# Tuning a minibinder along the sheet edge of an ACT domain protein

A phenylalanine on a strand of the ACT domain-containing protein from *Candidatus* Methanomassiliicoccus intestinalis marks one end of the site for this 86-residue minibinder. Every structure and binding effect here comes from computation, not experiment.

Target: MSCLIDQISVFVENRPGKLASISEVMEAQKVNFLAFSLAEADGFGLLRAVVSDPHAIATVMRDLGYAVIVNKVIAVKVKHQPGGLKGIAIKLGEAQINVDYGYAYTKNDSAVLILRVDDAEKAVDVLKEAGFNLLDEEDLKD

Starting binder: SLVVVSLAFDYRGNISVDTEYVFDDGEERELTLEEQIWATDMAIGLFELWLLNPKAQGEASPEAIESVKKRLEEYKKRYEELVAQQ

That phenylalanine is target F36, against which the binder rests L2, V4, Y21 and F23. The binder's first strand pairs with target G102, A104 and T106, while its first helix lies against target L85, A89 and V99. Each candidate is made from, and compared with, the working design, the best so far.

## L49K

L49K brings a large predicted loss. In the binder's first helix, L49 packs against target A89 and V99; with lysine, no reliable pose emerges. This nonpolar patch probably cannot accommodate a charge.

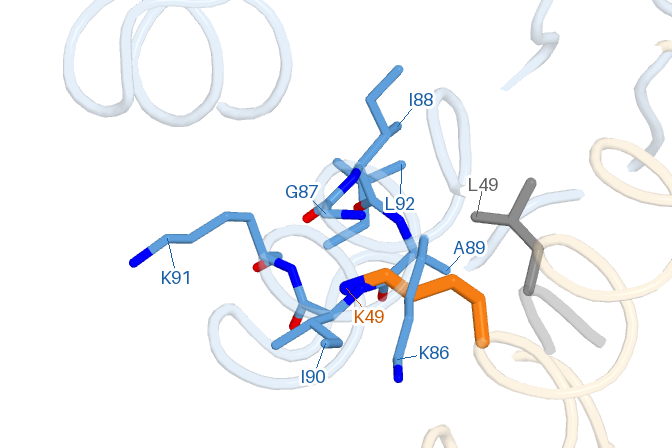
L49K laid onto the earlier pose near target I88 and A89, with the old side chain gray, the new one orange and target residues blue. The close-ups each come from a single predicted structure, whose polar contacts are dashed; the discussion ignores those that don't recur across predictions.

## E20D and L52Y

Together, E20D and L52Y are expected to hurt. Binder E20, on the second strand, has no consistent target contact, whereas helical L52 touches target A89. Tyrosine may crowd that spot, but the pose is uncertain and neither mutation is tested alone.

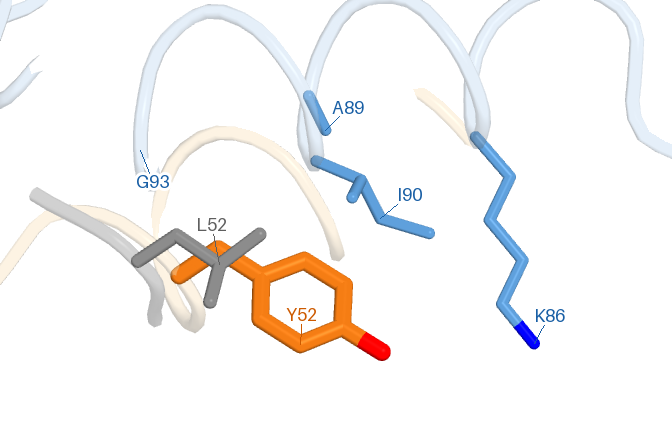
L52Y with target K86, A89, I90 and G93.

## S1T

S1T leaves predicted affinity about the same. The binder's terminal serine grazes target T106 and K107, and threonine only grazes T106, so its extra methyl has little to do.

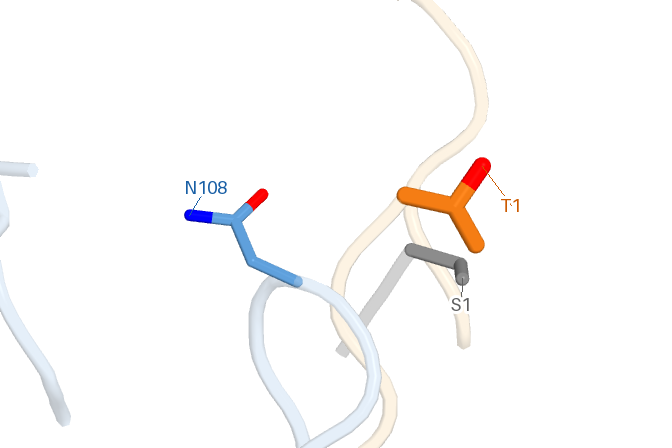
S1T with target N108.

## Y21R

Y21R is predicted to be tolerated, without a gain. The binder's second strand gives up its tyrosine contact with target F36, and arginine finds no steady partner. Binder V4 also leaves F36, suggesting that some packing here is dispensable.

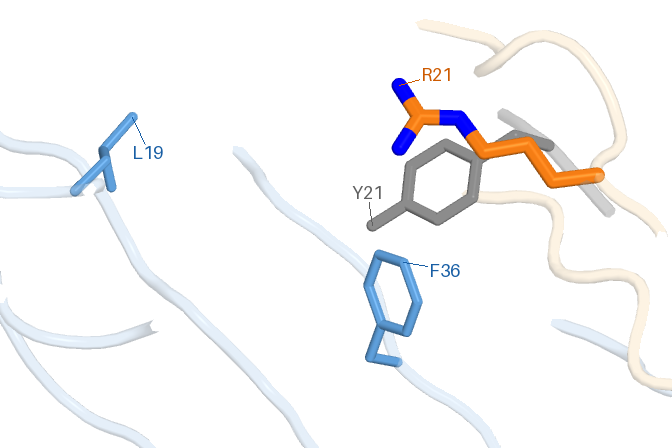
Y21R with target L19 and F36.

## L46F

With L46F, the binder is predicted to bind more tightly. Leucine, in the first helix, reaches only target G102; phenylalanine also meets L85, Y103, A104 and L113. The ring likely fills a hollow over the side-chain-free glycine, outweighing a lost hydrogen bond from binder W38 to target H80. L46F enters the working design.

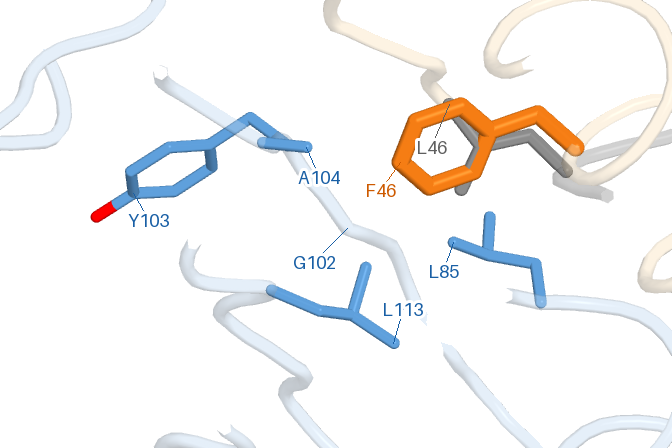
L46F with target L85, G102, Y103, A104 and L113.

## V3F and L49M

Predicted affinity is much lower with V3F and L49M. On the binder's first strand, position 3 trades its backbone hydrogen bond to target T106 for side-chain packing. M49 keeps target A89 and V99 and adds L85, but binder D41 and N53 lose hydrogen bonds to the target backbone. The bulky ring may disturb the fit, though both mutations could contribute.

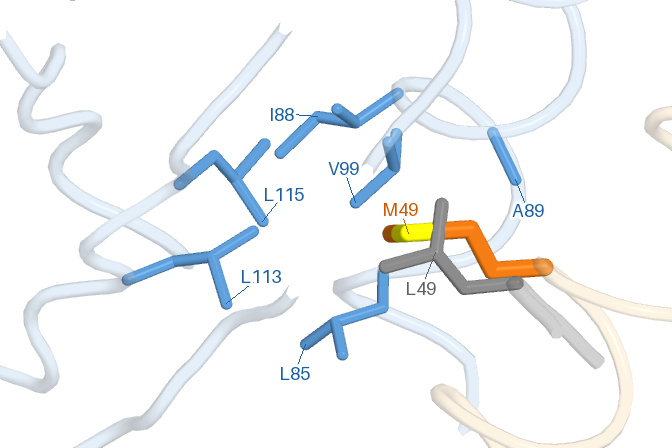
L49M with target L85, A89, V99 and L115.

## S6F and G45R

S6F with G45R is predicted to be severely damaging. Binder S6, on the pairing strand, hydrogen-bonds to target S37 and lies against Y103, while helical G45 just brushes target L85. No dependable pose remains, and either enlargement could plausibly wedge the proteins apart.

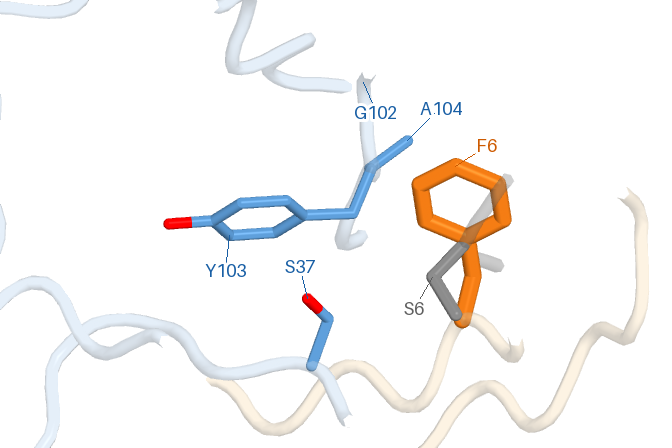
S6F with target S37, G102, Y103 and A104.

## L2M and L49M

L2M and L49M give a predicted gain. At the start of the binder's strand, L2 by now touches only target Y105, whereas methionine spans Y105 and F36. M49 retains target A89 and V99 and extends to L115. Both flexible, nonpolar side chains seem to reach further than leucine, so the credit cannot be divided, though V3F now looks the likelier cause of the earlier loss. Both mutations are carried forward.

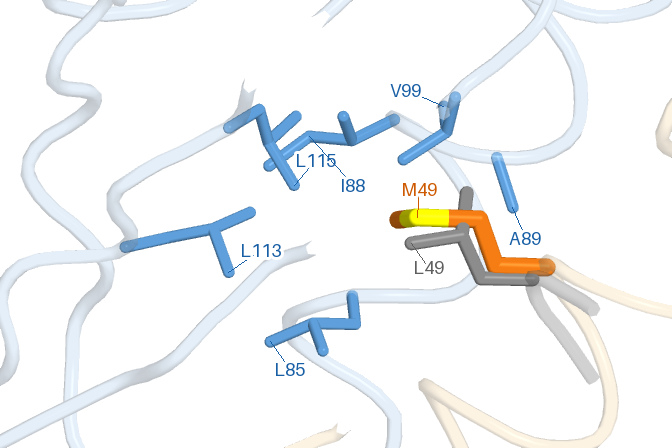
L49M with target L85, A89, V99 and L115.

## N53F and P54Q

The N53F and P54Q candidate is predicted to bind far more weakly. In the loop after the binder's first helix, N53 hydrogen-bonds to the backbone of target V99, and P54 rests on Q96, I97 and N98. Phenylalanine cannot make that side-chain bond and glutamine lacks proline's rigidity; either might explain why no convincing pose is found.

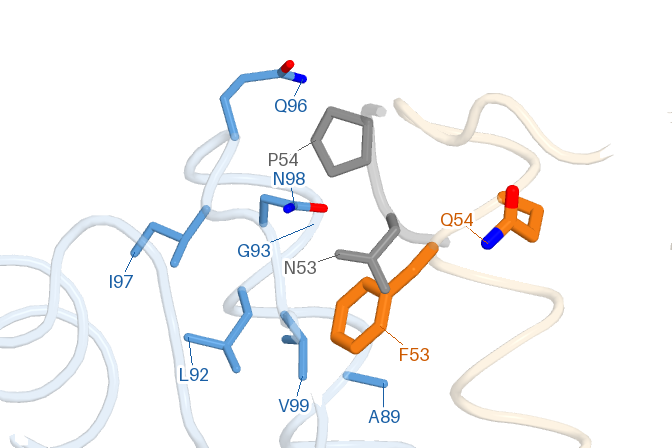
N53F and P54Q with target G93, Q96, I97, N98 and V99.

## V4I

V4I makes no appreciable difference to predicted binding. This binder strand position switches from target Y105 to F36, and binder E20 picks up target L38, apparently an even exchange.

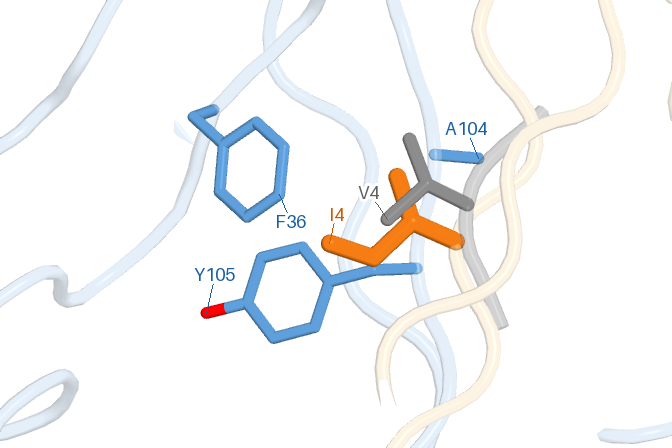
V4I with target F36, A104 and Y105.

## E20Q

E20Q is expected to be neutral. Neither glutamate nor glutamine at this position in the binder's second strand holds a steady target contact, so the charge seems unimportant.

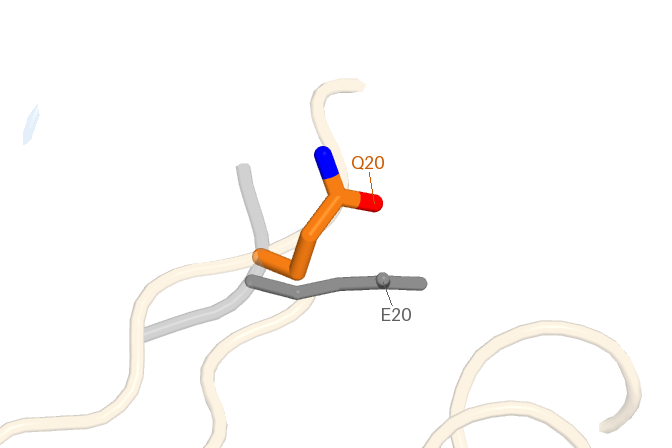
E20Q, with no target residue close enough to be drawn.

## M2P and K55E

A large predicted loss follows M2P and K55E. Binder M2 packs against target F36 and Y105, but proline only skims Y105 and T106. In the loop, E55 still touches target N98, yet loses lysine's hydrogen bond to it and brings negative charge near target D118. Binder N53 and P54 also lose contacts, so both ends of the interface may suffer.

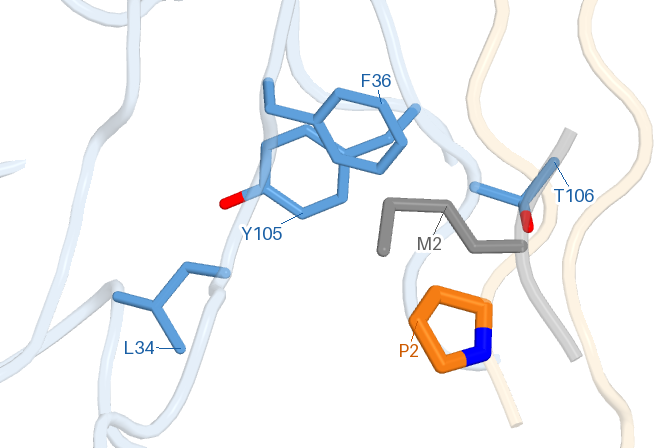
M2P with target L34, F36, Y105 and T106.

## F23L and F46N

F23L and F46N are expected to hurt badly. Leucine at binder loop position 23 preserves the contact with target F36. N46, however, hardly reaches target L85 and abandons the rest of the ring's pocket. A small polar group in that hollow is the likelier cause, although it is not isolated.

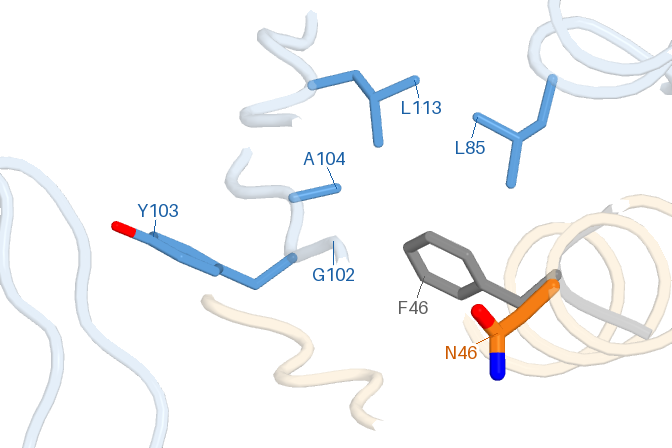
F46N with target L85, G102, A104 and L113.

## M2N and Y11T

With M2N and Y11T, predicted affinity falls steeply. Asparagine loses the binder methionine's packing on target F36 and Y105, and threonine loses the loop tyrosine's light touch on target N98, V99 and D100. Binder P54 and K55 also loosen from N98. Both replacements may be too short to reach.

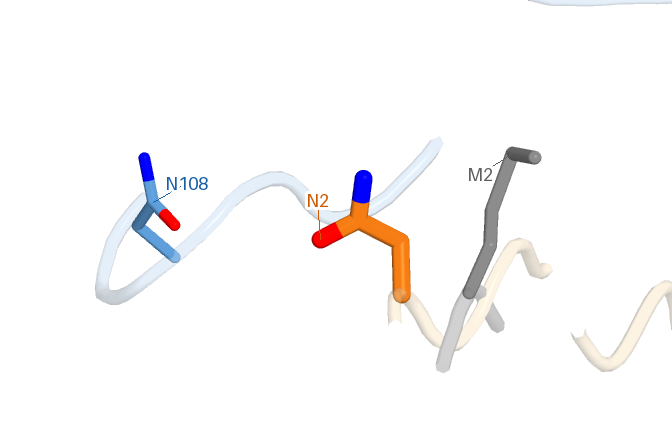
M2N with target N108, the old binder laid onto the new pose.

## P54Q and K55T

P54Q with K55T is predicted to be highly damaging. Binder P54 covers target Q96, I97 and N98, and K55 packs and hydrogen-bonds with N98; neither replacement keeps a steady contact. Both candidates containing P54Q fare poorly, which suggests, without proving, that proline shapes this loop.

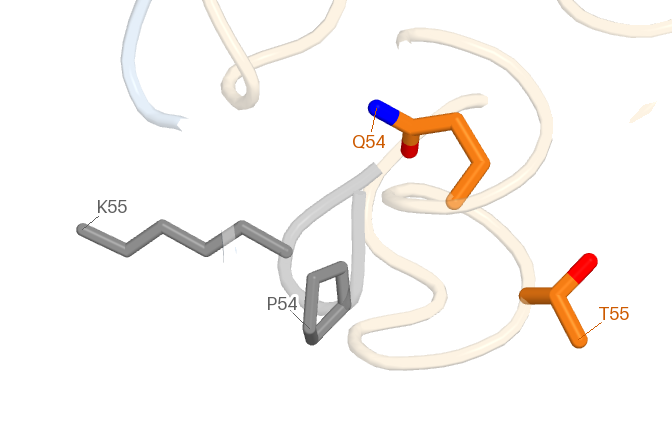
P54Q and K55T, the old binder laid onto the new pose, with no target residue near enough to draw.

## V3K and S6L

The binder is predicted to bind more weakly with V3K and S6L. K3 retains backbone pairing with target T106. L6 packs on target S37 and L38 but gives up serine's hydrogen bond to S37, and neighbouring binder L7 unpairs from target G102. Extra bulk at position 6 may prise the strands apart, though lysine could contribute.

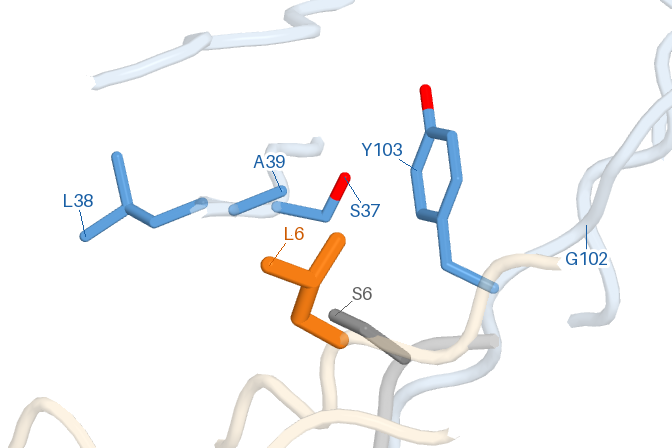
S6L with target S37, L38, G102 and Y103.

## F46Y

F46Y produces a large predicted loss. The binder's tyrosine keeps target G102 and L113 and hydrogen-bonds to the Y103 backbone, but loses packing on L85, Y103 and A104. Accommodating the hydroxyl probably displaces the ring, at a cost the new bond cannot repay.

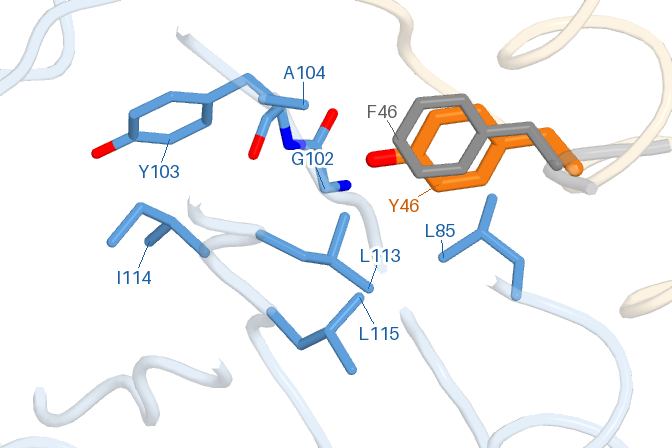
F46Y with target L85, G102, Y103, A104 and L113.

## F9N

F9N is predicted to be advantageous. On the binder's first strand, phenylalanine packs against target V99 and D100. Asparagine instead hydrogen-bonds to the V99 backbone, while its own backbone pairs with D100. The target's exposed main chain seems to suit a polar partner, even though binder V3 and S6 lose their hydrogen bonds to target T106 and S37. F9N joins the working design.

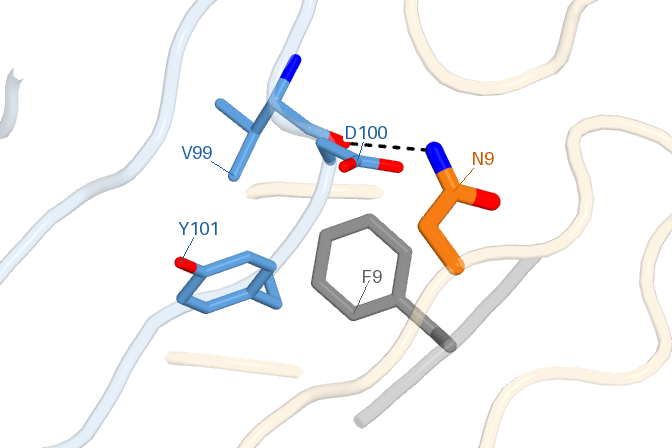
F9N with target V99, D100 and Y101.

## V4I and N53D

Predicted binding is essentially unchanged by V4I and N53D. Binder position 4 moves from target S37 and Y103 to F36, and loop position 53 shifts its hydrogen bond from the target's I97 backbone to V99. Binder V3 regains target T106 while N9 loses its bond to V99, so the changes appear to cancel. Neither mutation is kept.

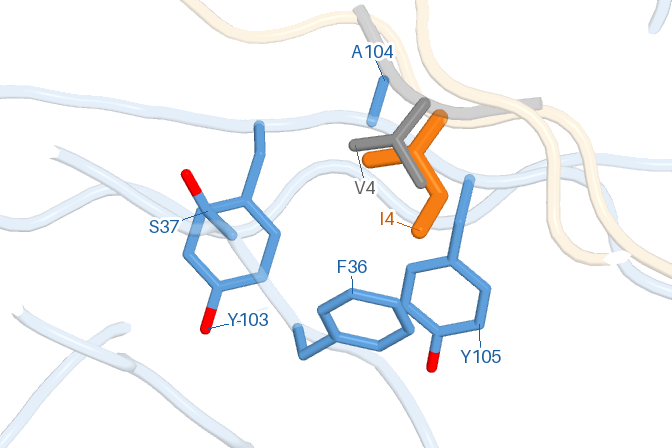
V4I with target F36, S37, Y103 and Y105.

## What this target wants

The best design carries L2M, F9N, L46F and L49M. It has a confidently modelled interface and is predicted to bind much more tightly than the starting binder.

Final binder: SMVVVSLANDYRGNISVDTEYVFDDGEERELTLEEQIWATDMAIGFFEMWLLNPKAQGEASPEAIESVKKRLEEYKKRYEELVAQQ

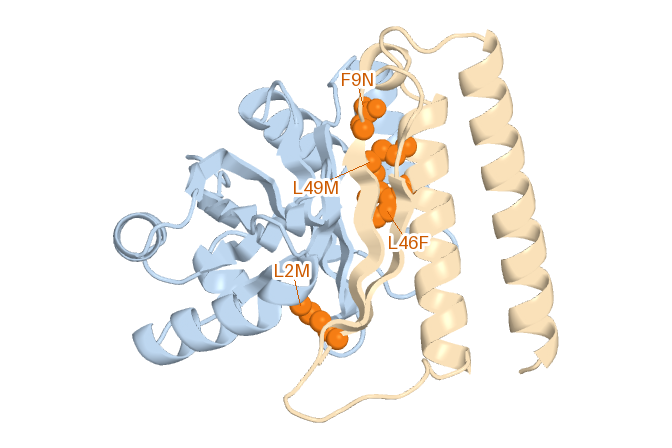
The final complex, target pale blue and binder pale orange, with side chains that differ from the start as orange spheres.

The predictions favor a strand that continues the target's sheet, with binder V5, L7 and N9 pairing with target A104, G102 and D100. Asparagine suits position 9, and a small serine appears preferable at 6.

On the helix, they favor phenylalanine at binder position 46, over target G102 and between L85 and L113. Leucine does less well, and the candidates with tyrosine or asparagine far less well. Position 49 should stay nonpolar against target A89 and V99, with methionine retained and lysine avoided. Binder W38 and M42 complete this face.

At the ends, the favored design has methionine at binder position 2, across target F36 and Y105, and a loop that keeps a small polar residue at 53, proline at 54 and lysine at 55. Paired mutations, which make weaker evidence, caution against bulk at 3 and 45, short side chains at 2, and negative charge near target D118. Binder positions 1, 4, 20 and 21 offer some latitude, but no predicted gain from the mutations tried.